Client: A helix-end aspartate stands out on my target, ringed by an antibody's heavy-chain CDR-H2 loop. The target is a DEAD/DEAH box helicase from Francisella tularensis, possibly just one domain.

Target sequence: KTIVATIAAYAAVKSGYQVAMMAPTEILAEQHFSLLSQYLASFDIKVIPLLGKLSANQTRESLDKINDQKDCVVVGTHAIFQ

Starting antibody Fv: VH: EVQLVESGGGLVQPGGSLRLSCAASGFTFSDYKMSWVRQAPGKGLEWVSVIPPSGNTYYADSVKGRFTISRHNSKNTLYLQMNSLRAEDTAVYYCARLRISSNVWGQGTTVTVSS VL: DIVMTQSPSFLSASVGDRVTITCRASQGIGYYLAWYQQKPGKAPKLLIYAASSLQSGVPSRFSGSGSGTEFTLTISSLQPEDFATYYCQQTIVNNIDTFGQGTKLEIK

Consultant: That is target D68, numbering sequentially along each chain. Nearby, CDR-H3 lies along the target loop around D44, and CDR-L1 meets the helix carrying F33 and S37. All structures and outcomes here come from computation, not experiment. Each edit is made on the running best and compared with it.

Client: Light-chain T91D, in CDR-L3: good idea or bad idea for binding?

Consultant: Good idea; predicted affinity rises. The threonine has no steady contact with the target, whereas aspartate forms a salt bridge with target K46. That charge pairing probably outweighs the loss of heavy-chain S101's packing against target S42. The edit joins the running best.

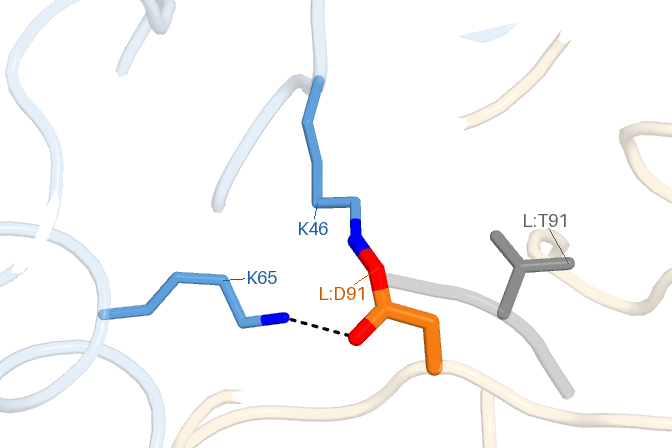
Light-chain T91D beside target K46 and K65, with the old side chain gray, the new one orange and target residues blue. The close-ups each come from a single predicted structure, whose polar contacts are dashed; a bond that most other predictions lack is treated as absent in the text.

Client: Rate heavy-chain S54Y, in CDR-H2, as positive, negative or null for affinity.

Consultant: Negative, by the prediction. Tyrosine keeps the backbone hydrogen bond to target D68 and reaches K70, but loses serine's side-chain bond to D68. Heavy-chain N56 also loses its bond to D68, and Y58 its packing. The ring seems too bulky for this polar cluster, so serine stays.

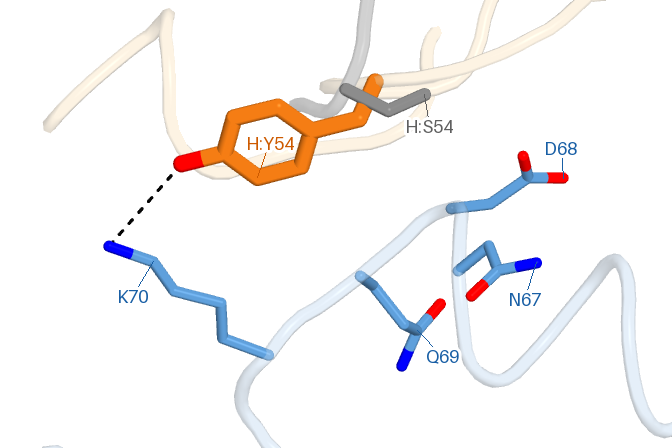
Heavy-chain S54Y with target N67, D68, Q69 and K70.

Client: Up, down or flat: binding after heavy-chain P53G, next door?

Consultant: Down, as modelled. Either residue only grazes target D68, but with glycine, heavy-chain S54 loses its backbone hydrogen bond to D68 and Y58 stops packing there. Proline's rigidity probably holds those neighbours in position, and it is retained.

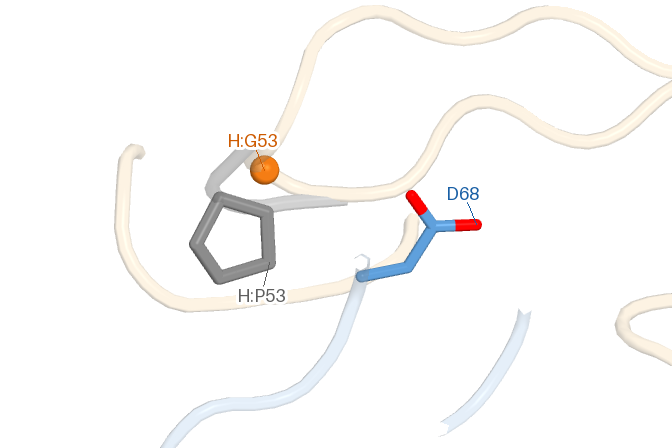
Heavy-chain P53G near target D68.

Client: Is light-chain I92L, in CDR-L3, a good idea or a bad one?

Consultant: A good one; computed binding improves. Isoleucine only brushes target K65, while leucine also brushes F33, V47 and P49. Light-chain D91 gains a backbone hydrogen bond to target K46. Such faint contacts explain little, but moving the side chain's branch outward may let the loop settle better. The running best now carries T91D/I92L.

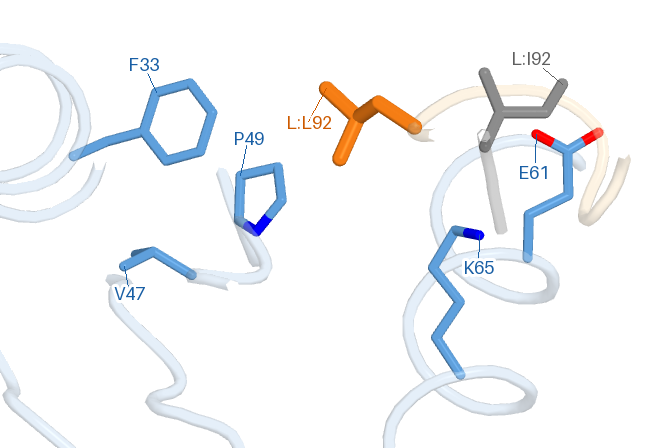
Light-chain I92L among target F33, V47, P49, E61 and K65.

Client: How does light-chain Y32F, in CDR-L1, rate for affinity?

Consultant: Strongly negative, the prediction says. Tyrosine rests against target F33, S37 and K46 and hydrogen-bonds to the backbone of V47. Phenylalanine keeps F33 and S37 but loses the rest. New contacts from heavy-chain S101 to target S42 and light-chain D91 to target K65 don't compensate. Only the hydroxyl is removed, so it probably anchors the ring. Tyrosine stays.

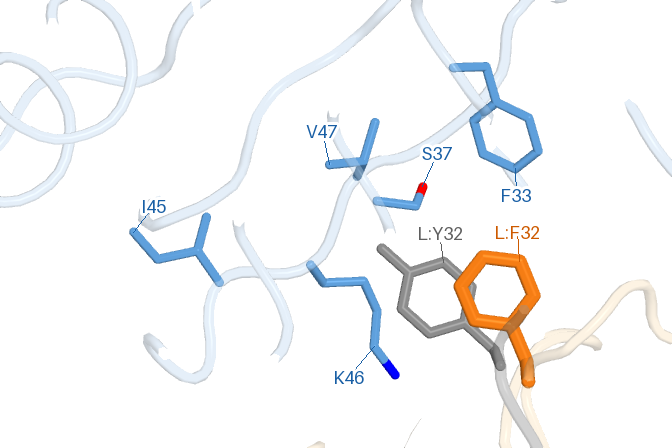
Light-chain Y32F with target F33, S37, I45, K46 and V47.

Client: Heavy-chain R99K, in CDR-H3: up, down or flat?

Consultant: Flat, as computed. Arginine forms salt bridges with target D44 and D71. Lysine gives up the one to D44 but still packs there, bonds to its backbone and pairs with D71. A long, positive side chain appears sufficient for this acidic patch. With no gain, arginine remains.

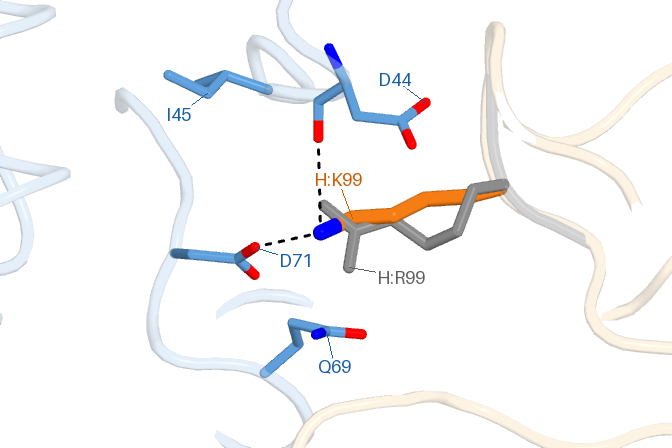
Heavy-chain R99K with target D44, I45, Q69 and D71.

Client: Good idea or bad idea: light-chain Y32I?

Consultant: Bad idea; predicted binding drops. Isoleucine just skims target S37, losing tyrosine's packing and its bond to V47. Light-chain D91's backbone bond shifts from target K46 to K65, and light-chain L92 settles against target F33. The missing hydroxyl is again a likely cause, though the contacts don't clearly explain why phenylalanine fares worse still. The edit is dropped.

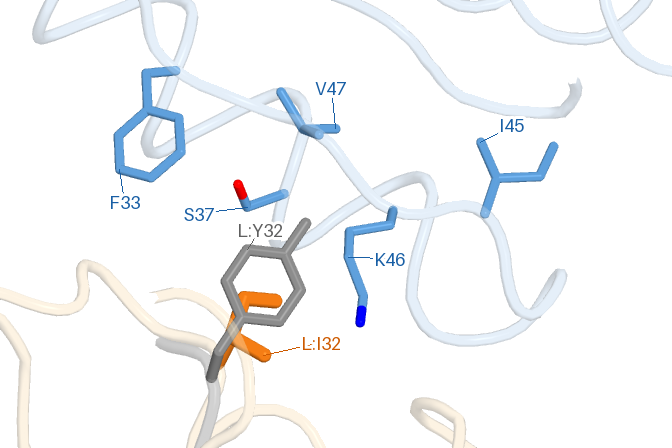
Light-chain Y32I with target F33, S37, I45, K46 and V47.

Client: Positive, negative or null for heavy-chain R99W?

Consultant: Negative is the prediction. Tryptophan spreads across target D44, K46, Q69, D71 and C72, but forms no salt bridges. Heavy-chain I100 and S102 lose their backbone bonds to target D44, and S101 its bond to target A41. Heavy-chain K33 gains a bond to target Q69, and light-chain N94 one to target K46, but these apparently cannot offset the lost charge and disturbed loop. Arginine stays.

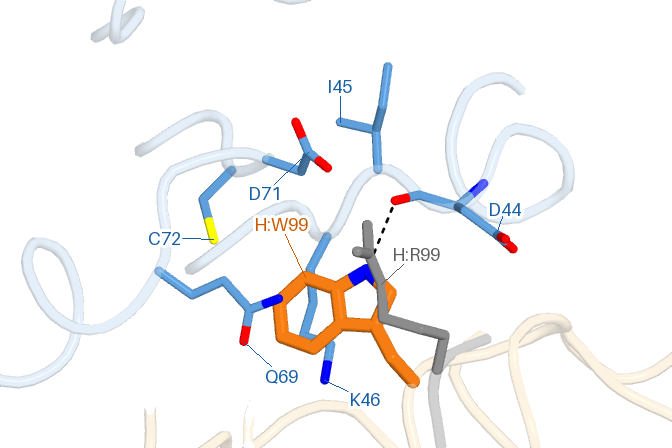
Heavy-chain R99W with target D44, I45, K46, Q69, D71 and C72.

Client: Which way does binding go after light-chain Y31T, in CDR-L1?

Consultant: It stays about flat in the model. Tyrosine lies against target S34 and Q38, while threonine hardly reaches S37. That packing seems to contribute little, and the running best is unchanged.

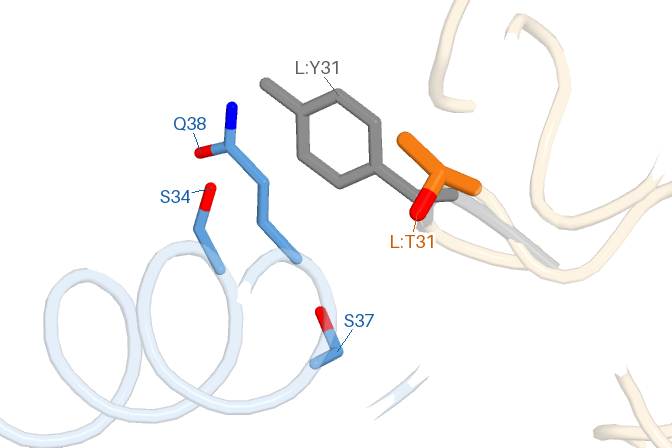
Light-chain Y31T with target S34, S37 and Q38.

Client: Heavy-chain P53G, now alongside light-chain T91D/I92L: good idea or bad?

Consultant: Bad; predicted binding falls sharply. Glycine loses even proline's faint touch on target D68. Heavy-chain S54's backbone bond and Y58's packing at D68 vanish again, while light-chain D91 gains a backbone bond to target K65. The repeated losses support a loop-shaping role for proline, which stays, but don't explain the larger drop.

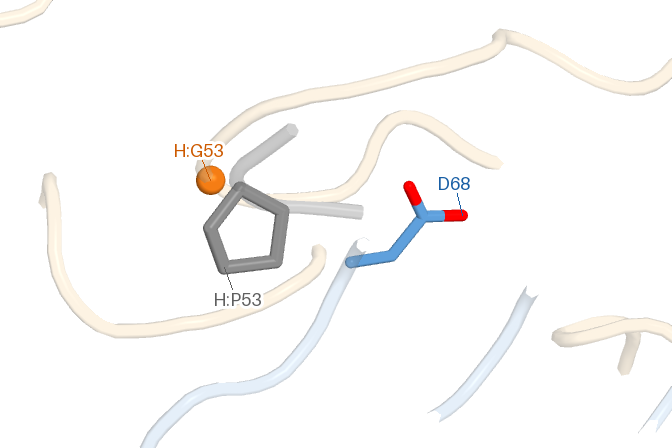
Heavy-chain P53G near target D68.

Client: Rate light-chain N94D, in CDR-L3.

Consultant: Negative for expected affinity. In the running best, asparagine hydrogen-bonds to target E61 through both backbone and side chain. Aspartate still touches E61 but loses those bonds and puts like charges together. Lost bonding and repulsion probably both hurt, so asparagine is kept.

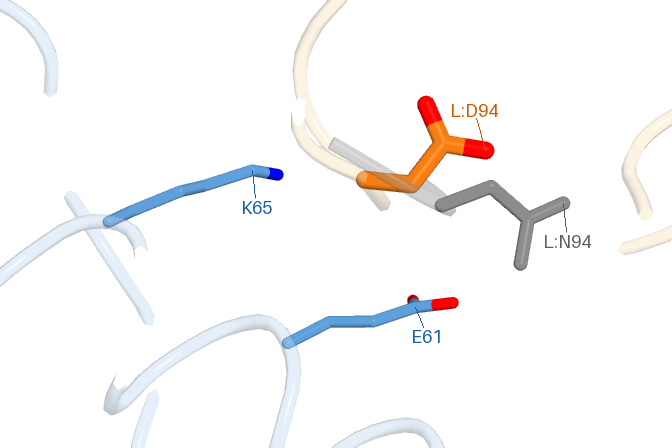
Light-chain N94D with target E61 and K65.

Client: Up, down or flat after heavy-chain I100M, in CDR-H3?

Consultant: Down, in the prediction. Methionine covers the same target residues, A41, D44, I45 and K46, but loses the backbone bond to D44. Heavy-chain S101's bond to target A41 and light-chain Y49's packing on target S42 also go. Light-chain Y31 and N95 gain bonds to target Q38 and K65, respectively, without making up the difference. The stiffer, branched isoleucine may brace the loop better, and it remains.

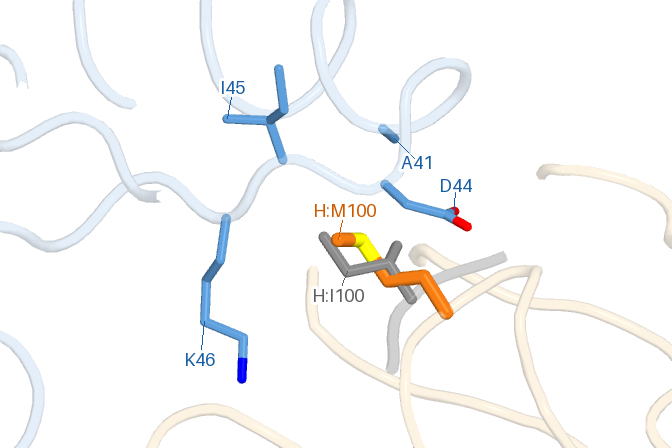
Heavy-chain I100M with target A41, D44, I45 and K46.

Client: Would light-chain N94T be a good idea or a bad one?

Consultant: A bad one; modelled binding weakens. Threonine sits against target E61 without hydrogen-bonding to it, and its backbone bonds to K65 instead. It is uncharged, which suggests that losing the E61 bonds is costly even without repulsion. Asparagine stays.

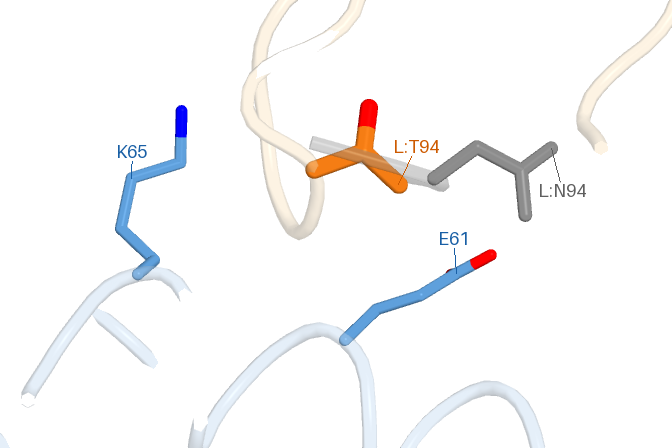
Light-chain N94T with target E61 and K65, the old binder laid onto the new pose.

Client: What rating does light-chain Y31Q get?

Consultant: Null, going by the prediction. Glutamine trades tyrosine's packing on target S34 and Q38 for hydrogen bonds to S34's backbone and side chain. Together with the threonine result, this suggests a tolerant position. The edit isn't carried forward.

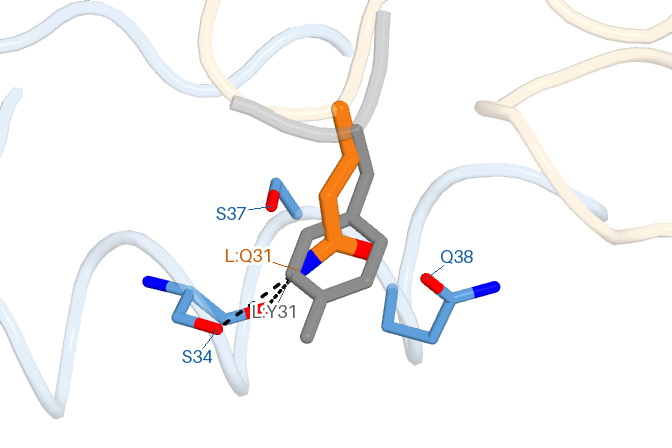
Light-chain Y31Q with target S34, S37 and Q38.

Client: And light-chain Y32R: up, down or flat?

Consultant: Far down, as computed. The variant has no reliable predicted pose, so its contacts can't be read. Arginine plausibly cannot reproduce tyrosine's ring packing and precisely placed bond to target V47. Tyrosine is retained.

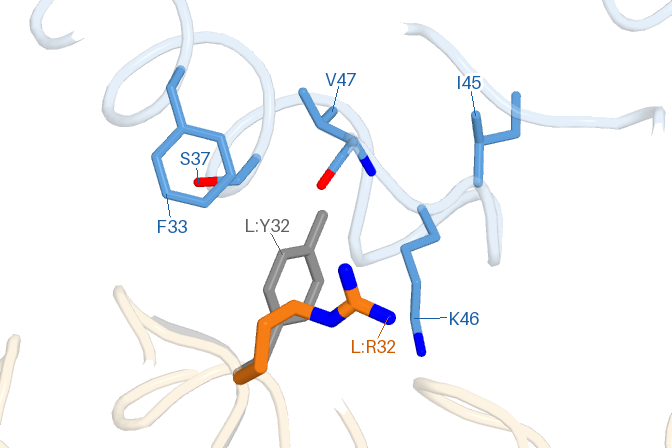
Light-chain Y32R with target F33, S37, I45, K46 and V47, the variant laid onto the earlier design's pose.

Client: Heavy-chain R99Y: good idea or bad idea?

Consultant: Bad idea; expected affinity drops. Tyrosine leans on target D44, K46 and Q69 but loses arginine's salt bridges and its bond to D44's backbone. As with tryptophan, heavy-chain I100, S101 and S102 lose bonds to target D44 or A41. Light-chain Y31 gains one to target Q38, evidently too little. A neutral ring seems ill-suited to this acidic patch, so arginine stays.

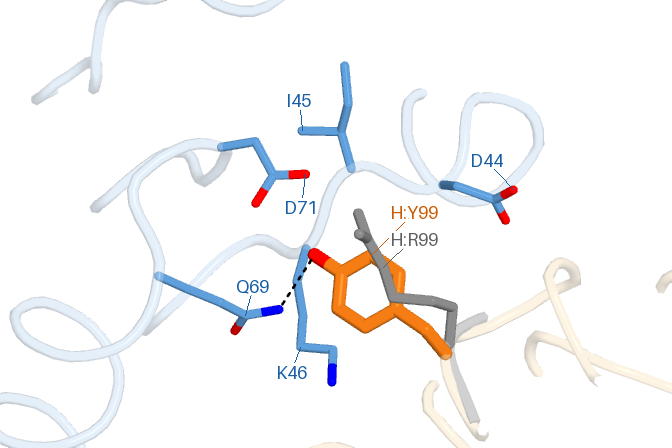
Heavy-chain R99Y with target D44, I45, K46, Q69 and D71.

Client: Which design is best overall?

Consultant: The one with light-chain T91D/I92L. It is predicted to bind far better than the start, with moderate confidence in the modelled interface.

Final sequence: VH: EVQLVESGGGLVQPGGSLRLSCAASGFTFSDYKMSWVRQAPGKGLEWVSVIPPSGNTYYADSVKGRFTISRHNSKNTLYLQMNSLRAEDTAVYYCARLRISSNVWGQGTTVTVSS VL: DIVMTQSPSFLSASVGDRVTITCRASQGIGYYLAWYQQKPGKAPKLLIYAASSLQSGVPSRFSGSGSGTEFTLTISSLQPEDFATYYCQQDLVNNIDTFGQGTKLEIK

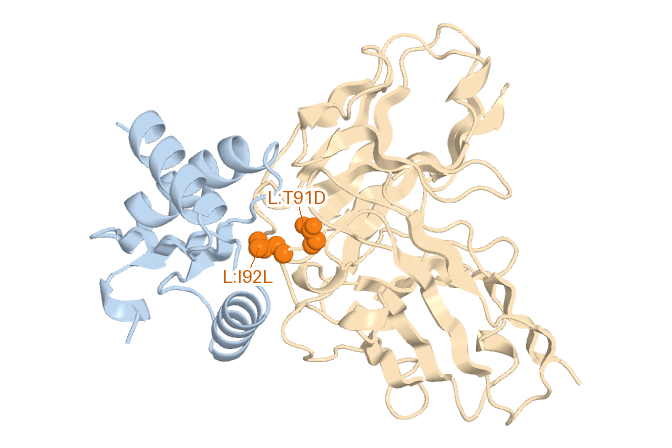
The whole final complex, target pale blue and binder pale orange, with side chains that differ from the start as orange spheres.

Client: So what does this target want from a binder?

Consultant: The predictions favor matched charges and well-placed hydrogen bonds over extra bulk. On the light chain, that means aspartate at 91 for target K46, leucine beside it at 92, and tyrosine at 32 to reach the backbone of target V47. Asparagine at 94 suits target E61, while position 31 accepts tyrosine, threonine or glutamine.

On the heavy chain, they favor arginine or lysine at 99 for target D44 and D71, and isoleucine at 100, with the CDR-H3 backbone bonded to D44. Target D68 is best served by proline at 53 and a small, polar serine at 54, alongside N56 and Y58.

They argue against aromatic rings at heavy-chain 54 or 99, more flexible residues at heavy-chain 53 or 100, replacing light-chain Y32, and giving up the hydrogen bonds to target E61 or setting a negative charge against it.